Biochemist: The target is the bacterial FMN reductase RutF: MPVSADNFKKALQLWVSGVAIVTTQSEKHGVRGMTVTAFSSVSAQPPQILVCINQSADTGENIDVSGAFAVNVLNAGQQADSNNFSGGSSQEERFANTVWEIGKFGTPMLSDSIMSLECKVVEKVAAGTHWIIIGEVMEAISRTGEPLLYYRGAYRQLDADV

The starting nanobody, numbered sequentially, is: EVQLLESGGGEVQPGGSLRLSCAASGFTVSSNTMSWYRQAPGKQREWVSTILNFGMLLYAESVKGRFTISRDNAKNTLYLQMSSLRAEDTAVYYCAKRLSGPNNDIEARFSWGQGTLVTVKP

In silico complex, binder last:
Amino acid sequence: MPVSADNFKKALQLWVSGVAIVTTQSEKHGVRGMTVTAFSSVSAQPPQILVCINQSADTGENIDVSGAFAVNVLNAGQQADSNNFSGGSSQEERFANTVWEIGKFGTPMLSDSIMSLECKVVEKVAAGTHWIIIGEVMEAISRTGEPLLYYRGAYRQLDADV
Amino acid sequence: EVQLLESGGGEVQPGGSLRLSCAASGFTVSSNTMSWYRQAPGKQREWVSTILNFGMLLYAESVKGRFTISRDNAKNTLYLQMSSLRAEDTAVYYCAKRLSGPNNDIEARFSWGQGTLVTVKP
């Protein structure tokens, strides 16, 4: 028998992660974005990453139309952005509170992030309640800053060197 | 130095129209995210409309279809065309420029104008 959903969630709180916002734009649906922690590199050659997006999220439909998305890895000063893109604000108000760069495929990339990746969709795989979306990285932007972290159900920041 | 000077407020009857202006100096309106906020007496400041730095227009649900944000790059001026005004639109309207860099205090993310009063008579 697999573990219960509650025990699964409790266990996964112990896996420290960065925090990212997945963003996309299409003519049909406008701008959409959502906070995720399910991000991983997949390969360097070709340059591929994955994100996991709940199948019920509007952002996934927008990705289907556009065929492109961005992953915006947050810095420690972007906790408010993480919260805004997790719920509470309308999609339009979320986007109004920050500054964007537009990538080659029309995807908004968050200007204040420590890293933004503009991706073309390679594959979308159904897995439980989620899509695994594999993207080929077409553009990467890096900036200075300390990462926003998530651990044990709370935002964290890096401490001094160990 | 960034300066924002709002004008165009006044008294208007329900259903009427006004155009607000925000003359900007110290930066270029066309390359920045610019917003209108408003604050009614005894209430918190609320978001009204934004033109993003890449030109996309965003509106709060309460004003969608009635208000139009625009800019004139030659005059370095932001506008808010308000129509079908209602009593609940009575507020001080503020022009805001989004500042660069992350900040967990959302109001500190903006440089604010002094505001212009719009009164919609009952």

How does it sit?

Structural biologist: CDR2 and nearby framework residues cover the target's Glu92–Asn97 helix and the strand carrying Trp100. CDR3 reaches across to target Gly77–Asp81 and Asp112. All structures and outcomes here are computed, not measured.

Biochemist: Binder Asn53, in CDR2, hydrogen-bonds to the backbone of target Trp100. What's N53S likely to do to binding?

Structural biologist: Nothing, by prediction, so Asn53 stays. Serine keeps the bond, suggesting either small polar residue serves, and binder Phe54 also picks up target Glu101.

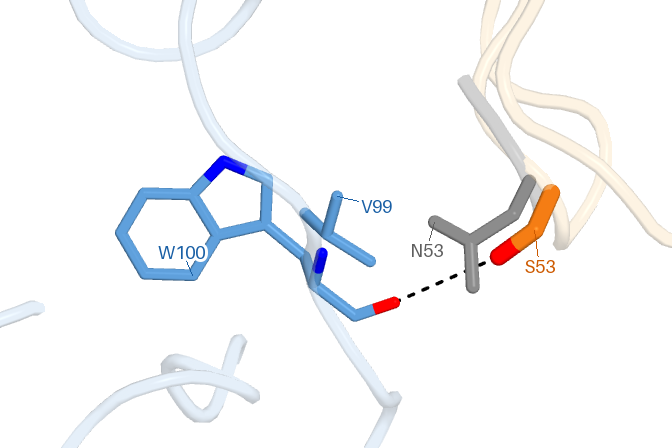
N53S beside target Val99 and Trp100, with the old side chain gray, the new orange and target residues blue. Dashes in these pictures mark polar contacts in a single prediction; only those that persist from model to model count as bonds in the text.

Biochemist: Binder Ser100, in CDR3, grazes target Asp112. True or false: S100W would outperform the starting design.

Structural biologist: False, it's predicted to underperform. Tryptophan rests against target Ser111, which perhaps doesn't repay the cost of accommodating its bulk.

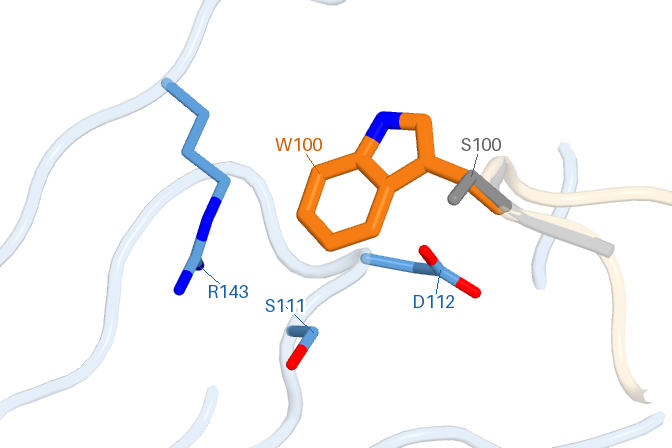
S100W near target Ser111, Asp112 and Arg143.

Biochemist: Binder Leu58, in CDR2, lies against target Glu92, Phe95 and Ala96. Could L58K boost predicted affinity?

Structural biologist: No, it's predicted to reduce binding sharply, and no reliable pose emerges. Burying a charge against that helix probably costs too much.

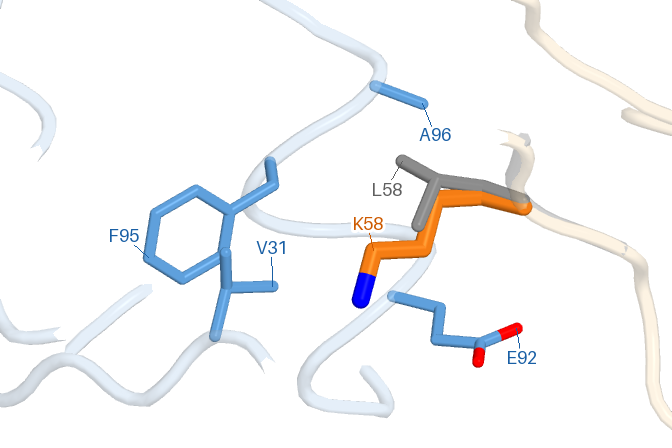
L58K overlaid on the earlier pose, near target Glu92, Phe95 and Ala96.

Biochemist: Suppose L58E replaces that same leucine. Would this be a poorer binder?

Structural biologist: Yes, far poorer in the prediction, with no convincing placement. Both charges fail, suggesting this patch needs a nonpolar partner.

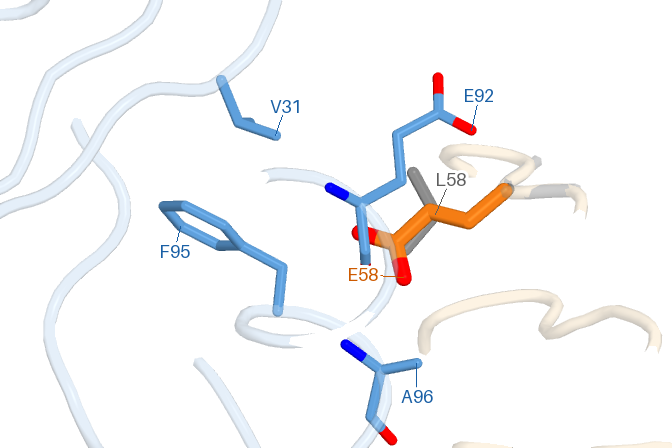
L58E overlaid on the earlier pose, near target Glu92, Phe95 and Ala96.

Biochemist: Binder Leu52 touches target Trp100. Is L52Y worth it, together with L58F at the helix?

Structural biologist: Probably not; predicted binding falls steeply and the pose becomes uncertain. The rings may be too bulky, though either substitution could be responsible.

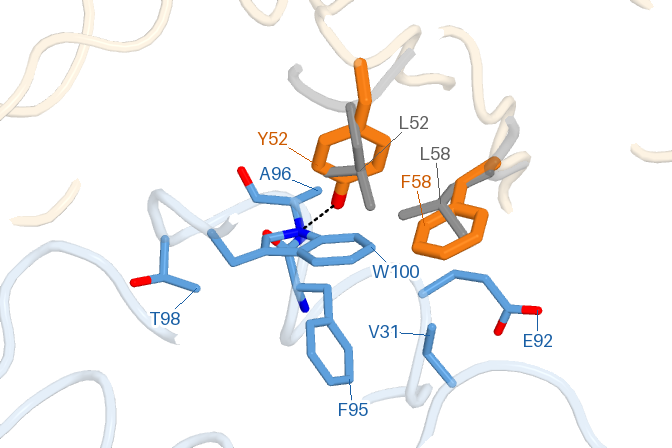
L52Y and L58F near target Phe95, Ala96 and Trp100.

Biochemist: Binder Asn104, in CDR3, touches target Gly77 and bonds to the backbone of Gln79 and Ala80. What's N104Y likely to do alongside L58F?

Structural biologist: The pair is expected to diminish binding greatly, leaving no dependable pose. Both mutants containing L58F fare badly, but losing asparagine's backbone bonds could also matter.

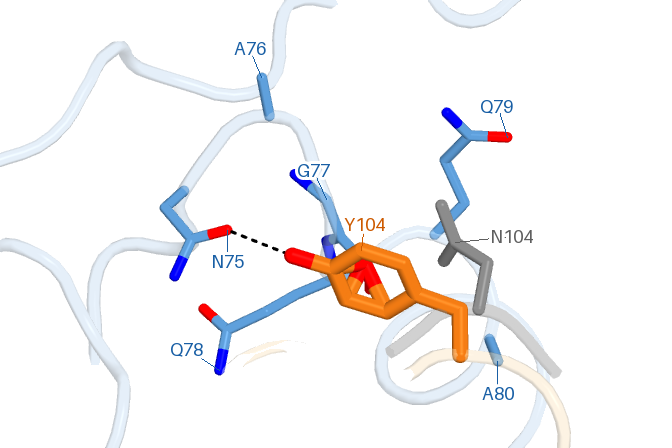
N104Y near target Gly77, Gln79 and Ala80.

Biochemist: Binder Phe54 lies against target Trp100 and Ile102, binder Asn53 holds that strand's backbone, and CDR1's Ser31 has no steady partner. True or false: S31K, N53S and F54N together would outperform the start.

Structural biologist: False, they're expected to underperform badly, with no settled pose. N53S alone is neutral, so suspicion falls on the lost ring or the added charge.

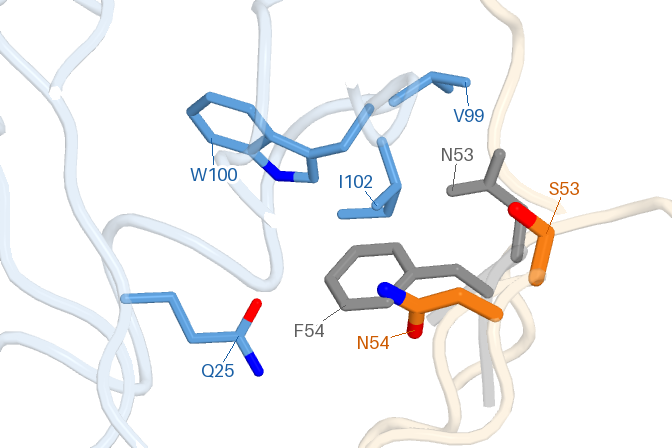
F54N and N53S overlaid on the earlier pose, near target Trp100 and Ile102.

Biochemist: In CDR3, Arg98 bonds to target Asn97's backbone, touches target Thr98 and Val99, and salt-bridges Asp112. Binder Ser100 grazes that aspartate, and binder Pro102 meets it along with target Asn75 and Gly77. Could R98T, S100T and P102V boost predicted affinity?

Structural biologist: Yes, they're predicted to boost binding, making this the best design so far. Binder Thr98 bonds to target Ala96's backbone, binder Thr100 meets target Val99, and binder Val102 touches target Gly77, Gln78 and Asp112. Compact, branched side chains may fit closely enough to offset losing the salt bridge and some helix contacts, but none earns individual credit.

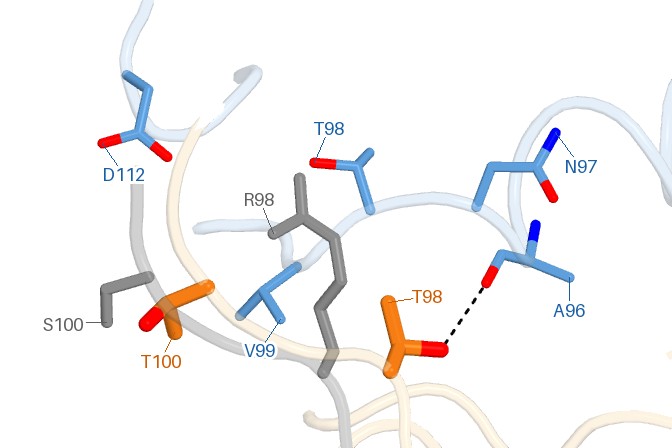
R98T and S100T near target Ala96, Val99 and Asp112.

Biochemist: Binder Ser35, in CDR1, just brushes target Ala96. Suppose S35R is added. Would binding be poorer?

Structural biologist: Yes, far poorer by prediction, without a credible pose. There is probably no room for arginine so near the helix.

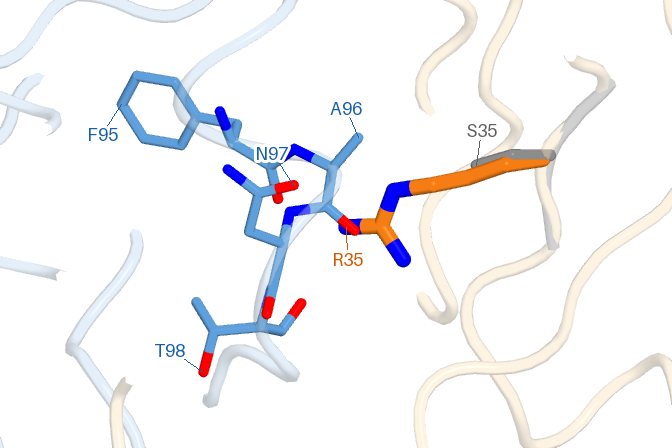
S35R overlaid on the earlier pose, near target Ala96 and Asn97.

Biochemist: Binder Phe54 now touches target Trp100, Ile102 and Pro108. Is F54N alone worth it?

Structural biologist: Probably not; binding is predicted to plunge, and no clear pose remains. A small amide presumably cannot cover that hydrophobic patch as a ring does.

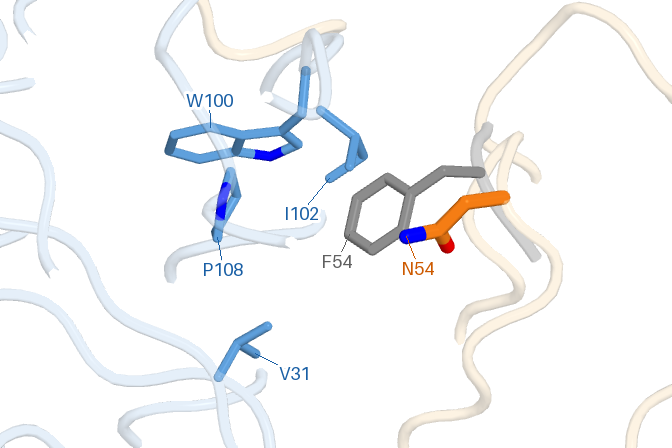
F54N overlaid on the earlier pose, near target Trp100, Ile102 and Pro108.

Biochemist: Binder Asn53 and Thr98 bond to the target backbone at Trp100 and Ala96, respectively, and binder Thr100 touches target Val99. What are N53Y, T98Y and T100E likely to do?

Structural biologist: They're predicted to diminish binding greatly. The nanobody shifts, its tyrosines meeting target Thr35, Ser86 and Gly87, and its glutamate target Ala57–Thr59. The larger residues may not fit the original site.

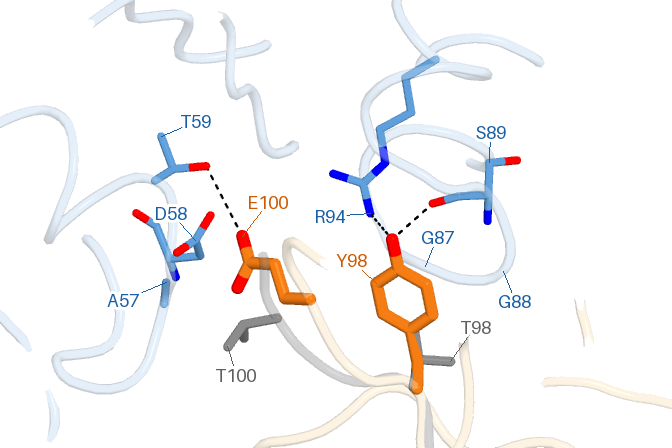
T98Y and T100E near target Asp58, Thr59 and Gly87, with the old binder overlaid on the new pose.

Biochemist: Binder Thr33, in CDR1, touches target Ala96, binder Met56 meets target Gln25 and Val31, and binder Phe54 covers the hydrophobic patch. True or false: T33I, F54L and M56S would outperform the best design so far.

Structural biologist: False, they're predicted to fall far short, with no trustworthy pose. Shrinking two CDR2 side chains may remove needed packing, though isoleucine could contribute.

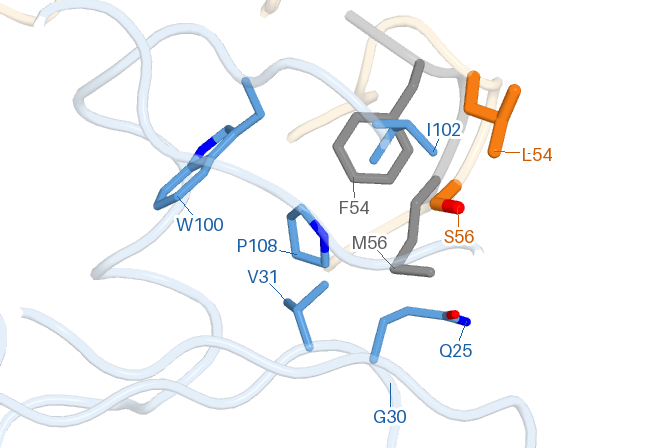
F54L and M56S overlaid on the earlier pose, near target Gln25, Val31 and Trp100.

Biochemist: In CDR3, Thr100 touches target Val99, Val102 meets target Gly77, Gln78 and Asp112, and Asn104 holds the target's Gln79–Ala80 backbone. Could T100Y, V102T and N104Y boost predicted affinity?

Structural biologist: No, they're expected to reduce binding. Binder Tyr100 keeps its partner, but Thr102 only grazes target Asp112 and binder Tyr104 has no steady contact. Lost packing and backbone bonds plausibly explain it.

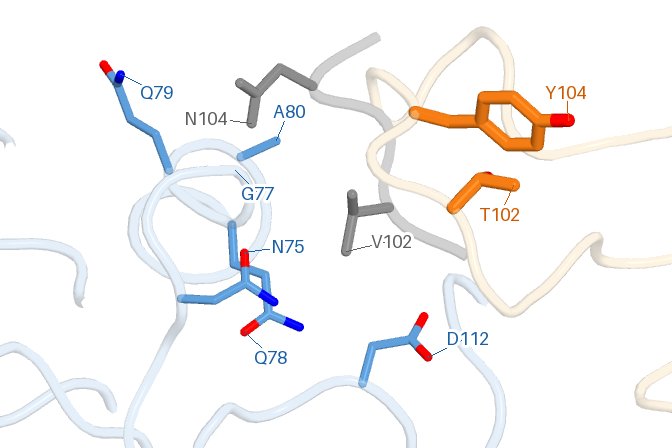
V102T and N104Y near target Gly77, Gln79 and Asp112.

Biochemist: Binder Ile106 touches target Ala80 and Asn97, while binder Arg109 salt-bridges target Asp81 and bonds to Asn97's backbone. Suppose I106Q and R109K join V102L, by target Gly77. A poorer binder?

Structural biologist: Yes, a much poorer one is expected. Leucine and lysine make no lasting contact, and glutamine merely brushes target Ala80. Preserving charge or hydrophobicity seems insufficient in this combination.

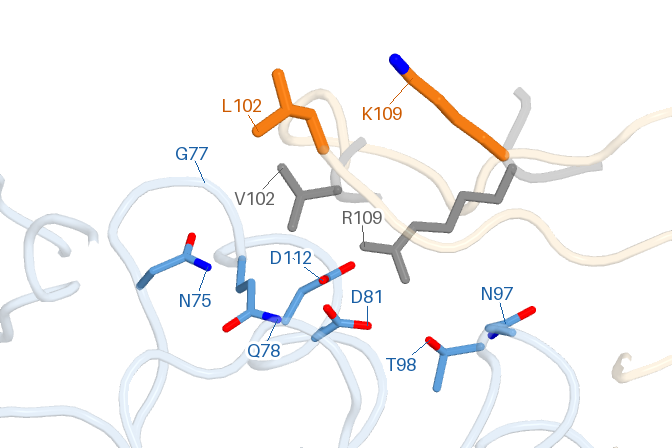
V102L and R109K near target Gly77, Asp81 and Asn97.

Biochemist: Back to binder Thr33, against target Ala96. Is T33Q worth it?

Structural biologist: Probably, yes. A gain is predicted, and the substitution is kept. Glutamine bonds to the backbone of target Phe95, Ala96 and Thr98, its longer side chain apparently reaching groups that threonine cannot.

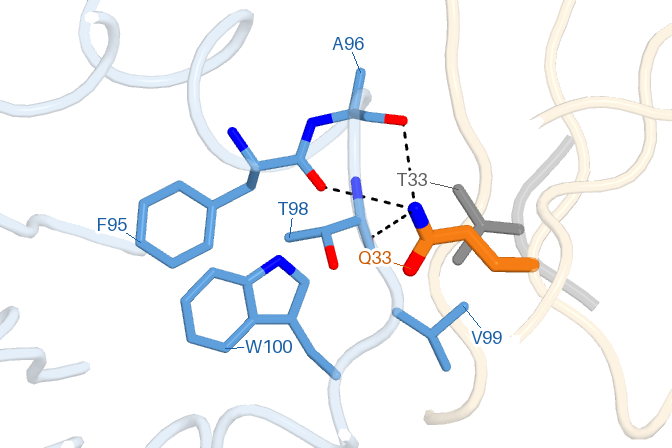
T33Q near target Phe95, Ala96 and Thr98.

Biochemist: Binder Phe54 now covers target Trp100–Ile102, while binder Asn104 and Arg109 still hold target Gln79–Asp81. What are F54E, N104Q and R109N likely to do?

Structural biologist: They're expected to diminish binding severely, with no reliable placement. Removing the ring, lengthening the amide and losing the salt bridge could each hurt.

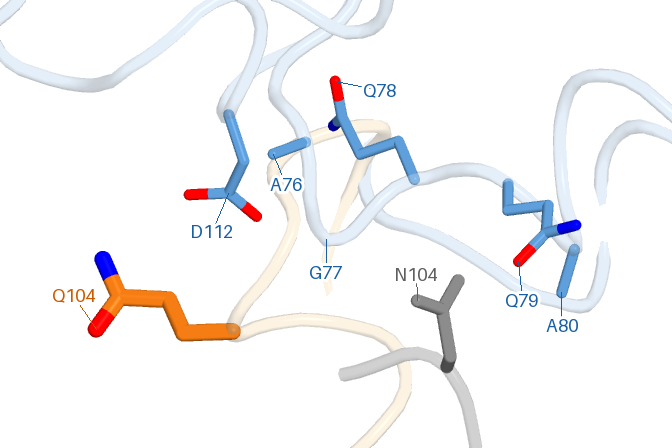
N104Q overlaid on the earlier pose, near target Gly77, Gln79 and Ala80.

Biochemist: Binder Phe54 sits on that same strand, and CDR3's Asp105 has no steady partner. True or false: F54Y with D105N would outperform the best design so far.

Structural biologist: True, according to the prediction, and both are kept. Tyrosine preserves the ring's contacts and hydrogen-bonds to target Gln25, while binder Gln33 adds a bond to target Trp100's backbone. Binder Asn105 still has no partner, so tyrosine looks the likelier cause, though removing a charge may help.

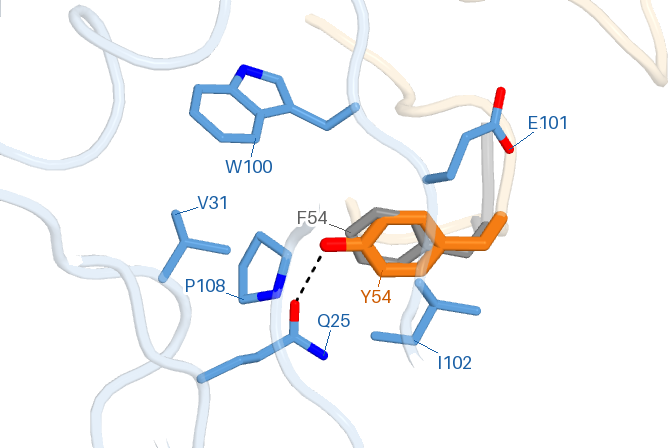
F54Y near target Gln25, Trp100 and Ile102.

Biochemist: Binder Leu58 now touches target Glu92, and the backbone of binder Gly101 bonds to target Asp112. Could L58N with G101Y boost predicted affinity?

Structural biologist: No, predicted binding drops drastically, and the pose is unresolved. Asparagine may sacrifice nonpolar packing, and replacing glycine may distort CDR3.

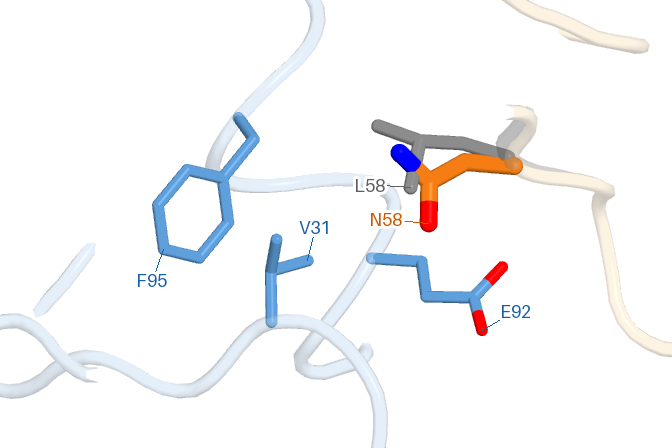
L58N overlaid on the earlier pose, near target Val31, Glu92 and Phe95.

Biochemist: Which design comes out best overall?

Structural biologist: The one carrying T33Q, F54Y, R98T, S100T, P102V and D105N, confidently placed and predicted to bind far better than the start: EVQLLESGGGEVQPGGSLRLSCAASGFTVSSNQMSWYRQAPGKQREWVSTILNYGMLLYAESVKGRFTISRDNAKNTLYLQMSSLRAEDTAVYYCAKTLTGVNNNIEARFSWGQGTLVTVKP

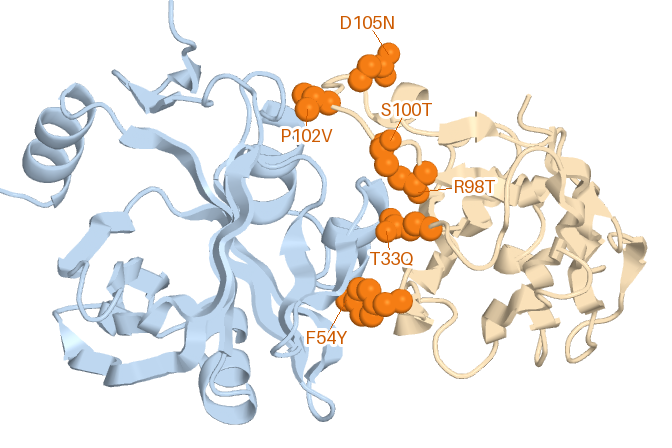
The final complex, with the target pale blue, the binder pale orange and substituted side chains as orange spheres.

Biochemist: So what does this target want from a binder?

Structural biologist: The predictions favor amides that reach its exposed backbone: binder Gln33 around target Phe95–Trp100, and binder Asn104 at target Gly77–Ala80. They favor an aromatic ring at binder position 54 over target Trp100 and Ile102, and leucine at binder position 58 against the helix. In CDR3 they favor compact Thr98, Thr100 and Val102 as a set, with binder Arg109 paired to target Asp81.

They argue against charge at binder position 58, arginine at 35, asparagine at 54 and tryptophan at 100. Other bulky replacements in CDR2 and CDR3 also look unfavorable, though that evidence comes only from combined substitutions.